# Refining a Nanobody Against a RidA Family Protein, Step by Step

The target is a RidA family protein, from a family best known for clearing reactive enamine and imine intermediates of metabolism. The site poses a mixed chemical problem. Its greasy features, Pro11, Trp12, Met36, Pro38, Ile112 and Pro114, sit among charged ones: Lys44, Arg110, Asp113 and Glu115. A binder has to cover the first group without leaving the second poorly matched.

Target sequence: MARQNVSTGGPWEATIGYSRAVRVGAHVQVSGTTAMTPGGLVGKGDPYAQTIQTCKTIETALRQAGVSLADVVRTRIYMANIDQWQEVGRAHGEVFGNIRPATTMVEVKRLIDPEMLVEIEADAIAPQ

Starting nanobody: EVQLVESGGGLVQAGGSLRLSCVASGITIGNGYMAWYRQPPGNERDWVATIFRDSTSYADSVKGRFTVSRDNAKNTLYLQMNSLEPEDTATYYCWDFKEDIWGQGTLVTVSS

Structure prediction before any mutation:
């Protein structure tokens, strides 16, 4: 099966040895994504806004891999503070309400930067 | 104990330059993940630059003007700030991932 490594030119990809997304055949896996953008972190202190931005960034990676949000079958949501689950869940539901991927939501001890509240990875399966 | 101490702040005219230092003690900074943040007066703290091993990343507002680097022999992280603008006025903090600690900050004031 052909392998496609999607890159966004991020500063850590070569250093850590990862891709924004990887596609093998019909399967697409998007790396853990946060609300960090080239313009800085979107939604400081705001788990809802960080989740919305994170999903936008995931969508971009999926399109570069030739799929869309509609093809997402799995999301895993890692949170700095699980007590914010309702705001994160609301944002996720606005994006995925008609797609309804298999989803995990858990607390982790730390994310890589101190102002990141949520990190999400996504898996997609292309039609056929 | 583990400490980060920033220095090199001060008053500078627009267009000028400053180099900030962040001296670590109680740990060796090595190739670790470290960052500079800044807090403008009356505003939230903003990310400025990050370094990890040989890779660096910058906020769009400072790209091309600021450079993060480190000198392991001096156990020091640097932020070279060129072409300073009044909007760069802030207290600048260094942060270390491994120990999850912040320095006390150094004030930079850029006058027009």
């Amino acid at each position: 099966m052909a392998r496609q490594n999607v890159s966004t030119g991020g500063p850590w990809e070569a250093t850590i040895g990862y891709s924004r997304a990887v596609r093998v055949g019909a399967h697409v896996q998007v790396s853990g994504t946060t609300a960090m953008t080239p313009g800085g972190l979107v939604g400081k202190g705001d788990p809802y806004a960080q989740t919305i931005q994170t999903c936008k960034t995931i969508e971009t990676a999926l399109r570069q891999a030739g799929v869309s949000l509609a093809d997402v079958v799995r999301t895993r949501i890692y949170m700095a503070n699980i007590d914010q689950w309702q705001e994160v869940g609301r944002a996720h539901g606005e994006v995925f309400g008609n797609i309804r991927p298999a989803t995990t939501m858990v607390e982790v001890k730390r994310l890589i930067d101190p102002e990141m509240l949520v990190e999400i990875e996504a898996d997609a399966i292309a039609p056929q | 104990e583990v400490q980060l101490v920033e220095s090199g702040g001060g008053l500078v005219q627009a267009g000028g330059s400053l180099r900030l230092s962040c001296v670590a003690s109680g740990i060796t900074i090595g190739n670790g993940y470290m960052a500079w943040y800044r807090q403008p007066p009356g505003n939230e703290r903003d990310w400025v630059a990050t370094i990890f091993r040989d890779s660096t990343s910058y906020a769009d507002s400072v790209k091309g003007r600021f450079t993060v680097s480190r000198d392991n022999a001096k156990n020091t992280l640097y932020l070279q700030m060129n072409s300073l603008e009044p909007e760069d006025t802030a207290t600048y903090y260094c942060w270390d991932f491994k120990e999850d600690i912040w320095g006390q900050g150094t004030l930079v004031t850029v006058s027009s």

Residues are numbered sequentially along each chain, not by an antibody scheme. In the starting model, the nanobody's CDR1 and CDR2 gather around the target's Trp12, CDR3 reaches Arg110, Ile112 and Pro114, and framework residues meet Lys44, Met36 and Pro38.

Each step mutates the template, meaning the best design so far. All structures here are models, and every verdict of better, worse or unchanged is a computed one, not a laboratory measurement.

## Step 1: D100N

The first mutation, D100N, swaps an acid for its neutral amide in the nanobody's CDR3. The variant outperforms the starting design in silico and becomes the template. Asp100 lies against the target's Arg110 and forms a salt bridge with it; Asn100 keeps the packing but gives up the salt bridge. The listed contacts therefore don't explain the gain. They show only that this charge pair is not essential to the prediction.

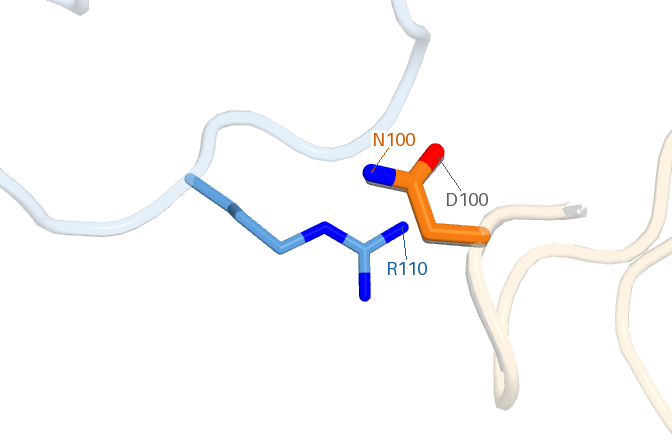
Close-up of D100N, with the old side chain in gray, the new one in orange and the target's Arg110 in blue. Here and below, any dashes link polar atoms that lie close in one sampled model; the discussion ignores those that don't recur across predictions.

## Step 2: Y33F + F97Y

This step moves a hydroxyl group at two places: Y33F removes one in CDR1, and F97Y adds one in CDR3. Together they underperform the template by a wide margin in silico, so the template stays. In the template, Tyr33 rests on the target's Trp12, Ile112 and Asp113 and hydrogen-bonds to Asp113, while Phe97 covers Arg110 and Ile112. The variant yields no trustworthy placement for either new residue. Losing the hydroxyl that can serve Asp113 is a plausible cause, but the pair cannot be separated.

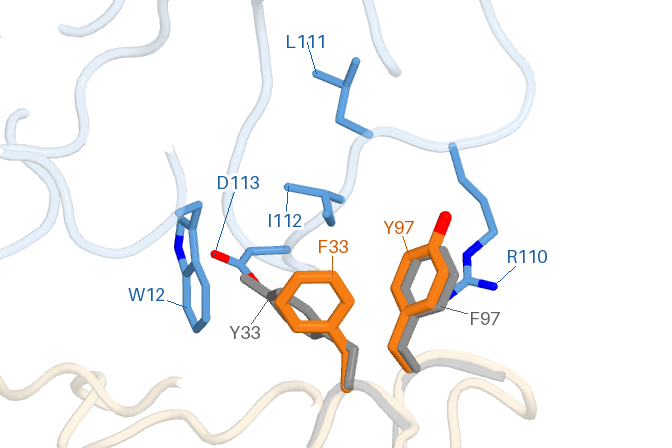
Close-up of Y33F and F97Y, laid onto the earlier design's pose, with the target's Trp12, Arg110, Leu111, Ile112 and Asp113.

## Step 3: F97M

Here F97M acts alone, replacing the CDR3 aromatic ring with a flexible thioether chain. It underperforms in silico, and the template is kept. Phe97 does two jobs: its backbone hydrogen-bonds to the target's Arg110, and its side chain packs against Arg110 and Ile112. Met97 retains the backbone bond but loses the side-chain packing. The likely inference is that a flat, rigid ring covers this patch better than a slender, mobile chain.

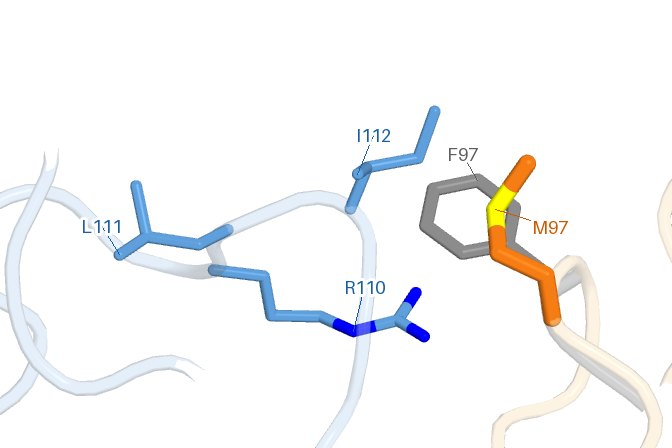
Close-up of F97M, with the target's Arg110, Leu111 and Ile112.

## Step 4: S55G

S55G removes the whole side chain from a CDR2 residue. In silico the variant falls far behind the template, which remains in place. Ser55 touches the target's Trp12 and hydrogen-bonds to Thr15; with glycine, the model no longer settles on a reliable position. Glycine has no side chain to offer Trp12 and also loosens the backbone, which probably makes the loop harder to hold in shape.

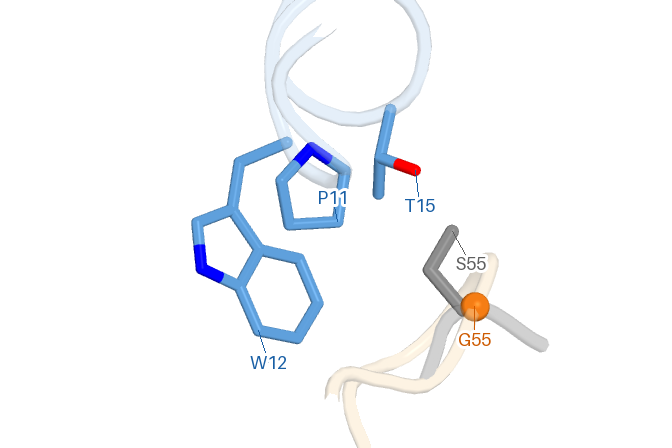
Close-up of S55G, laid onto the earlier design's pose, with the target's Pro11, Trp12 and Thr15.

## Step 5: Y33W

Y33W returns to CDR1 and exchanges one aromatic residue for a larger one. It underperforms severely in silico, and the template does not change. Tyr33 combines ring packing on the target's Trp12, Ile112 and Asp113 with a hydrogen bond to Asp113. For Trp33 no dependable contacts can be read from the model. Aromaticity alone is evidently not enough here; the bulkier indole may simply not fit the space that tyrosine fills.

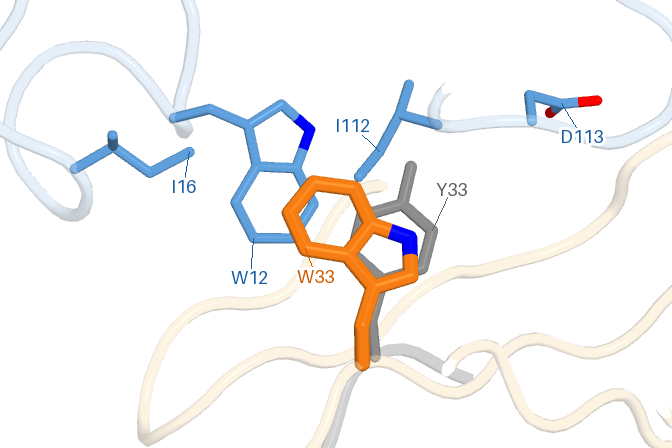
Close-up of Y33W, with the target's Trp12, Ile16, Ile112 and Asp113.

## Step 6: T50F + F52S

In CDR2, T50F introduces a ring while F52S removes one two positions along. The rearranged pair underperforms heavily in silico, leaving the template as it was. Thr50 packs on the target's Trp12, and Phe52 covers both Trp12 and Thr15. Neither replacement can be placed with confidence. Serine is too small and polar to stand in for the lost phenyl ring, which may be the main cost, though the bulk added at position 50 could matter just as much.

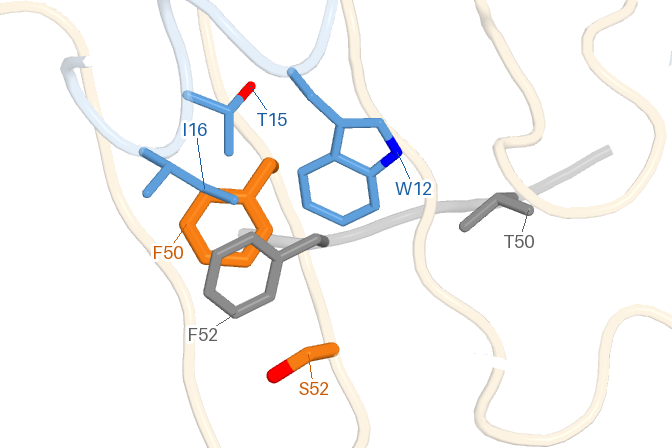
Close-up of T50F and F52S, with the target's Trp12, Thr15 and Ile16.

## Step 7: S55A

S55A trims only the hydroxyl from the CDR2 serine, leaving a methyl group. This variant outperforms in silico and becomes the new template. The hydrogen bond to the target's Thr15 disappears, yet the packing on Trp12 survives. Elsewhere, the nanobody's Glu44 now packs on the target's Lys44, and its Arg45 forms a salt bridge with the target's Glu115. A small apolar group probably suits the face of Trp12 well enough to make up for the lost hydrogen bond.

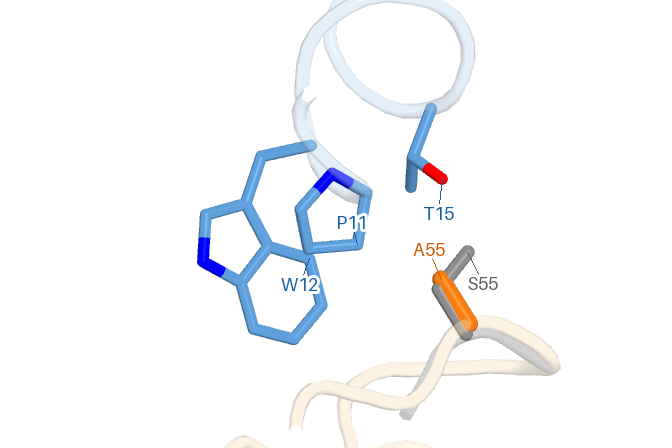
Close-up of S55A, with the target's Pro11, Trp12 and Thr15.

## Step 8: I51M + S57M

Two methionines enter CDR2 together, through I51M and S57M. The double mutant underperforms the template in silico and is set aside. Position 51 makes only marginal contact with the target's Trp12 before and after. Met57 keeps Ser57's packing on Pro11 and Trp12 and adds Met36. Meanwhile the nanobody's Tyr33 loses its packing on Asp113 and its hydrogen bond there, while Tyr37 picks up a hydrogen bond to the same residue. That disturbance around Tyr33 may outweigh the extra greasy contact, but which methionine causes it is unresolved.

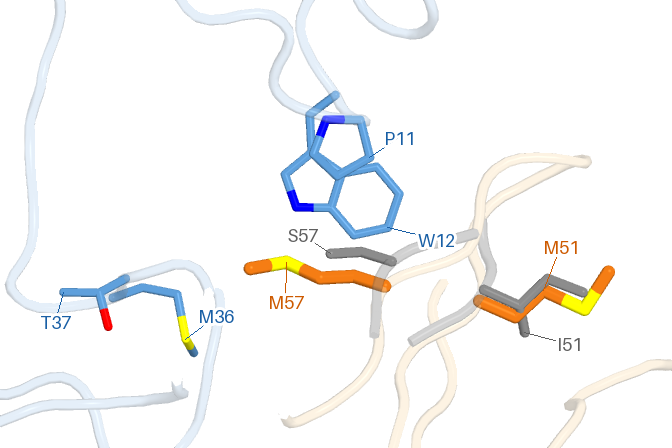
Close-up of I51M and S57M, with the target's Pro11, Trp12, Met36 and Thr37.

## Step 9: Y33M

Y33M replaces the CDR1 tyrosine with a flexible, non-aromatic side chain. In silico it trails the template by a large margin and is not carried forward. The template's Tyr33 packs on the target's Trp12, Ile112 and Asp113 and hydrogen-bonds to Asp113, whereas Met33 has no pose worth interpreting. Methionine is apolar, but it has neither the ring nor the hydroxyl, so it probably cannot serve the greasy and the acidic neighbors at once.

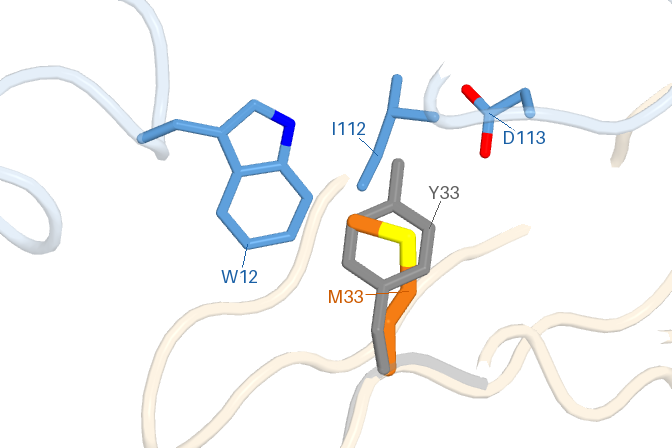
Close-up of Y33M, laid onto the earlier design's pose, with the target's Trp12, Ile112 and Asp113.

## Step 10: N100K

N100K puts a positive charge at the CDR3 position that was mutated in the first step. It underperforms drastically in silico, and Asn100 stays in the template. The asparagine packs on the target's Arg110; the lysine cannot be modeled there convincingly. Like charges repel, so a lysine facing Arg110 is a reasonable explanation.

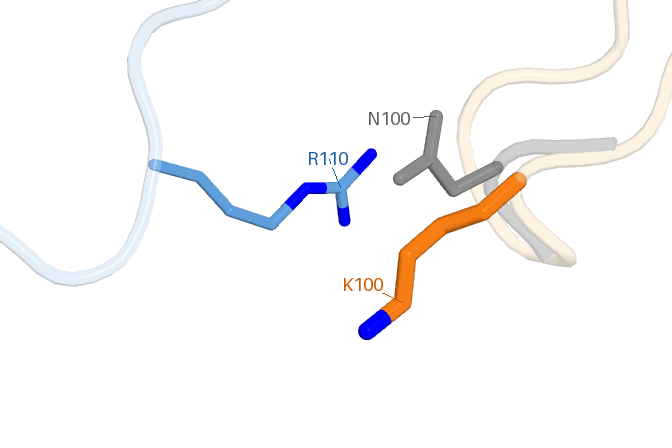
Close-up of N100K, with the target's Arg110.

## Step 11: K98R

K98R is a conservative CDR3 mutation that keeps the positive charge and changes the shape of the group carrying it. It performs on a par with the template in silico, so the template is retained. Lys98 only grazes the target's Arg110, and Arg98 does the same. With so little contact at stake and the charge preserved, a neutral result is unsurprising.

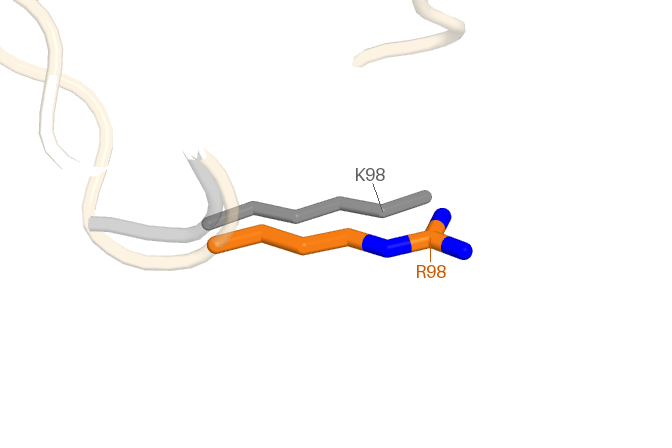
Close-up of K98R, where no target residue is close enough to be drawn.

## Step 12: K98H

K98H tries a smaller, ring-shaped side chain that is usually mostly uncharged near neutral pH. Again the variant neither outperforms nor underperforms in silico, and the template is unchanged. His98 stays at the fringe of the target's Arg110, much as Lys98 does. The nanobody's Arg45 loses its salt bridge with the target's Glu115, without a visible penalty. The side chain at position 98 probably matters little here because it meets the target so lightly.

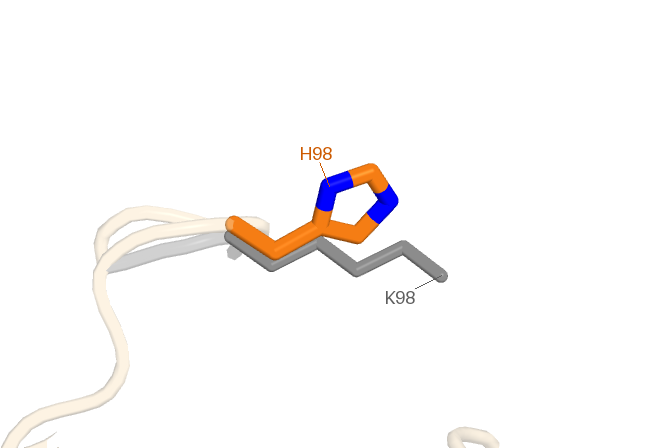
Close-up of K98H, where no target residue is close enough to be drawn.

## Step 13: Y33L + F97L

Y33L and F97L replace an aromatic residue with leucine in both CDR1 and CDR3. The pair underperforms by a wide margin in silico, and the template holds. Tyr33 brings its packing on the target's Trp12, Ile112 and Asp113 and its hydrogen bond to Asp113; Phe97 brings its cover over Arg110 and Ile112. Neither leucine receives a credible placement. Leucine is greasy but not aromatic, so the loss of two rings is the likely problem, with the share of each unknown.

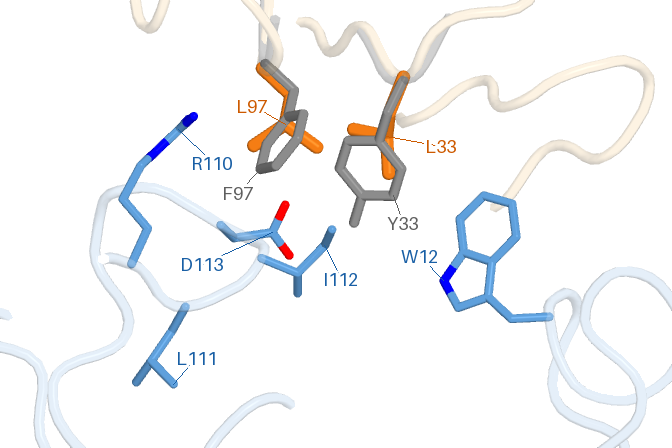
Close-up of Y33L and F97L, laid onto the earlier design's pose, with the target's Trp12, Arg110, Leu111, Ile112 and Asp113.

## Step 14: T56I + S57M

T56I and S57M make two neighboring CDR2 residues larger and greasier. Together they outperform the template in silico and are both carried forward. Position 56 remains at the margin of the target's Pro11 and Trp12, while Met57 packs on both, as Ser57 did. The nanobody's Ala55 also gains packing on Pro11. More apolar surface beside a proline and a tryptophan is a sensible reason for the gain, but the two mutations are never tested apart. S57M was also present in the weaker pair of step 8, so its effect may depend on its partner.

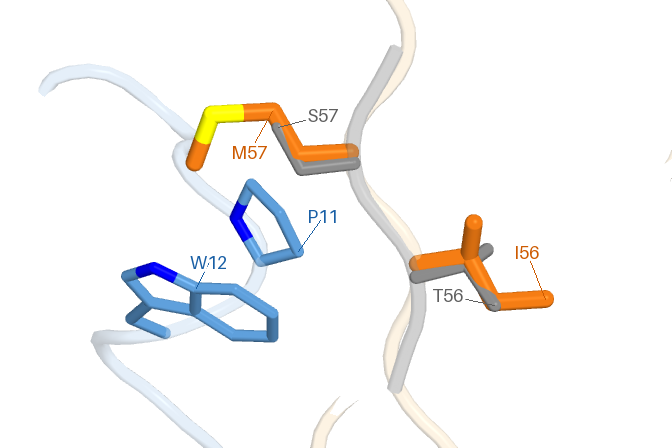
Close-up of T56I and S57M, with the target's Pro11 and Trp12.

## Step 15: I51N

I51N places a polar amide where CDR2 has a branched, greasy side chain. It underperforms in silico, and Ile51 is kept. Neither residue makes more than fleeting contact with the target's Trp12, and the nanobody's Tyr37 even gains packing on the target's Glu115. The direct contacts thus account for little of the loss. A polar group may be unwelcome in these greasy surroundings.

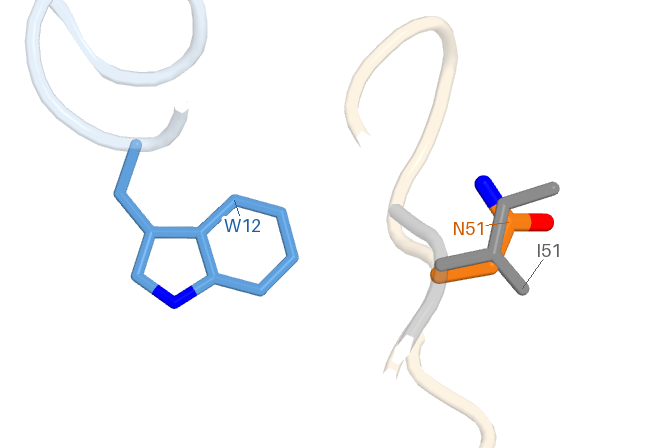
Close-up of I51N, with the target's Trp12.

## Step 16: Y33D + I51L

Y33D turns the CDR1 tyrosine into an acid, while I51L reshapes a greasy CDR2 side chain. The combination underperforms very badly in silico, so the template stands. Tyr33's contacts with the target's Trp12, Ile112 and Asp113 are lost from view, and neither new residue is positioned reliably. An aspartate close to the target's Asp113 would bring two negative charges together, which is a likely source of trouble, although I51L cannot be cleared of blame.

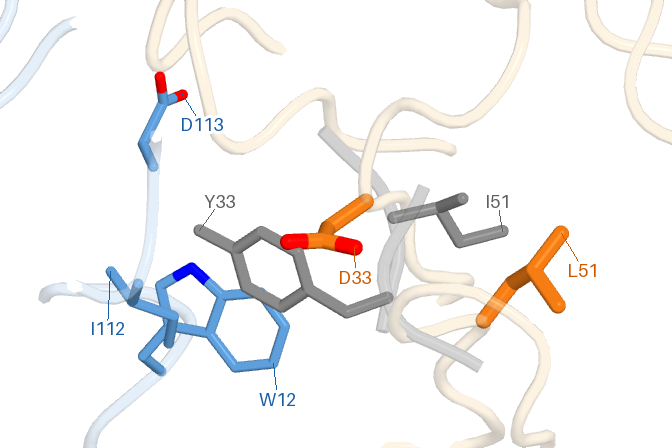
Close-up of Y33D and I51L, with the target's Trp12, Ile112 and Asp113.

## Step 17: A55I + F97L

A55I enlarges a small CDR2 residue, and F97L again removes the ring from CDR3. Together they underperform by a large margin in silico and are dropped. Ala55 packs on the target's Pro11 and Trp12, and Phe97 on Arg110 and Ile112; the model supports no firm contacts for their replacements. Isoleucine may be too bulky for the snug spot alanine occupies, but the loss of the phenyl ring is an equally open explanation.

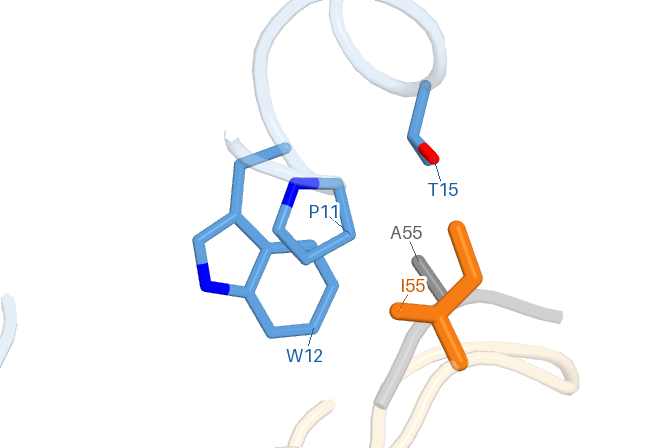
Close-up of A55I and F97L, with the target's Pro11, Trp12 and Thr15.

## Step 18: N31D + R53K

N31D adds a negative charge in CDR1, and R53K keeps a positive one in CDR2 on a different side chain. The pair outperforms in silico and becomes the template. Position 31 has no lasting contact with the target before or after. Arg53 packs on the target's Thr15, and its side chain hydrogen-bonds to that residue's backbone; Lys53 keeps only the packing. The contacts do not explain the improvement, nor do they show which mutation brings it.

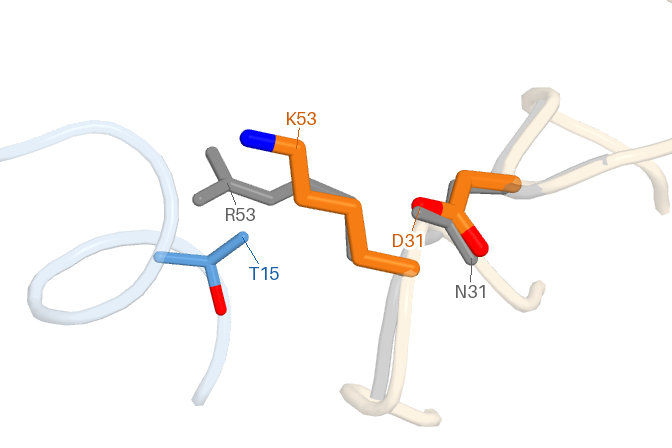
Close-up of N31D and R53K, with the target's Thr15.

## Step 19: K98E

K98E reverses the charge at the edge of CDR3. It underperforms by a wide margin in silico, and Lys98 remains. Lysine barely reaches the target's Arg110, and the glutamate has no pose to rely on. Opposite charges attract, so Glu98 might have been expected to suit Arg110; the contacts leave the result unexplained. The new negative charge is what separates this variant from the tolerated arginine and histidine.

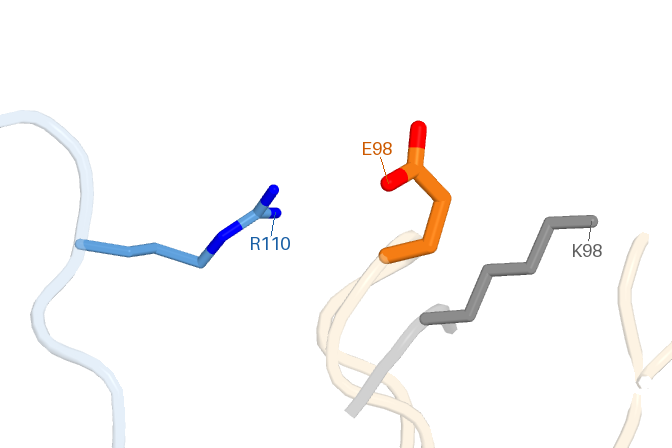
Close-up of K98E, with the target's Arg110.

## The final design

The overall best is the template from step 18, carrying N31D, R53K, S55A, T56I, S57M and D100N. It outperforms the starting nanobody by a large margin in silico, with moderate confidence in its predicted interface.

Final nanobody: EVQLVESGGGLVQAGGSLRLSCVASGITIGDGYMAWYRQPPGNERDWVATIFKDAIMYADSVKGRFTVSRDNAKNTLYLQMNSLEPEDTATYYCWDFKENIWGQGTLVTVSS

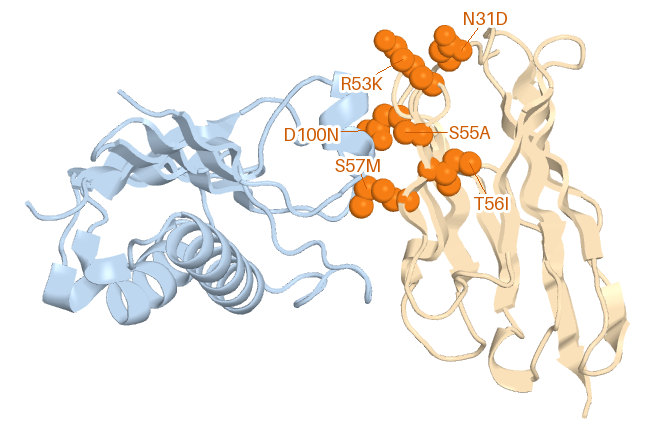
The whole final complex, with the target in pale blue, the nanobody in pale orange and the side chains that differ from the start shown as orange spheres.

## What this target wants from a binder

The predictions favor an aromatic and greasy core around the target's Trp12, tuned with care where charges lie nearby. Position 33 is the most demanding place tested. Tyrosine, which offers both a ring and a hydroxyl, is preferred there: tryptophan and methionine each fail alone, and phenylalanine, leucine and aspartate fail in pairs. At position 97, phenylalanine is favored over methionine, while tyrosine and leucine appear only in losing pairs.

In CDR2, position 55 wants something small and apolar. Alanine improves on serine, glycine is much worse, and isoleucine is doubtful because it was tried only alongside F97L. Isoleucine at 56 with methionine at 57 is a favorable pair against Pro11 and Trp12, but neither is proven alone. Position 51 is best left as isoleucine: asparagine is worse alone, and methionine and leucine are seen only in losing pairs. Keeping Thr50 and Phe52 is prudent, though they were changed only together. Lys53 and Asp31 likewise share their credit.

Near Arg110, charge needs care. Position 100 favors neutral asparagine over aspartate and strongly disfavors lysine. Position 98 accepts lysine, arginine or histidine but not glutamate.

The remaining contacts, including Trp47 on Met36, Asp46 with Lys44, Asp60 at Pro38, and Tyr37, Trp95 and Trp102 on Pro114, persist in the final model. They were never mutated, so their importance is assumed rather than tested. Overall, the predictions favor keeping the aromatic anchors, adding modest greasy surface beside Pro11 and Trp12, and avoiding glycine in CDR2 and misplaced charge at the center of the interface.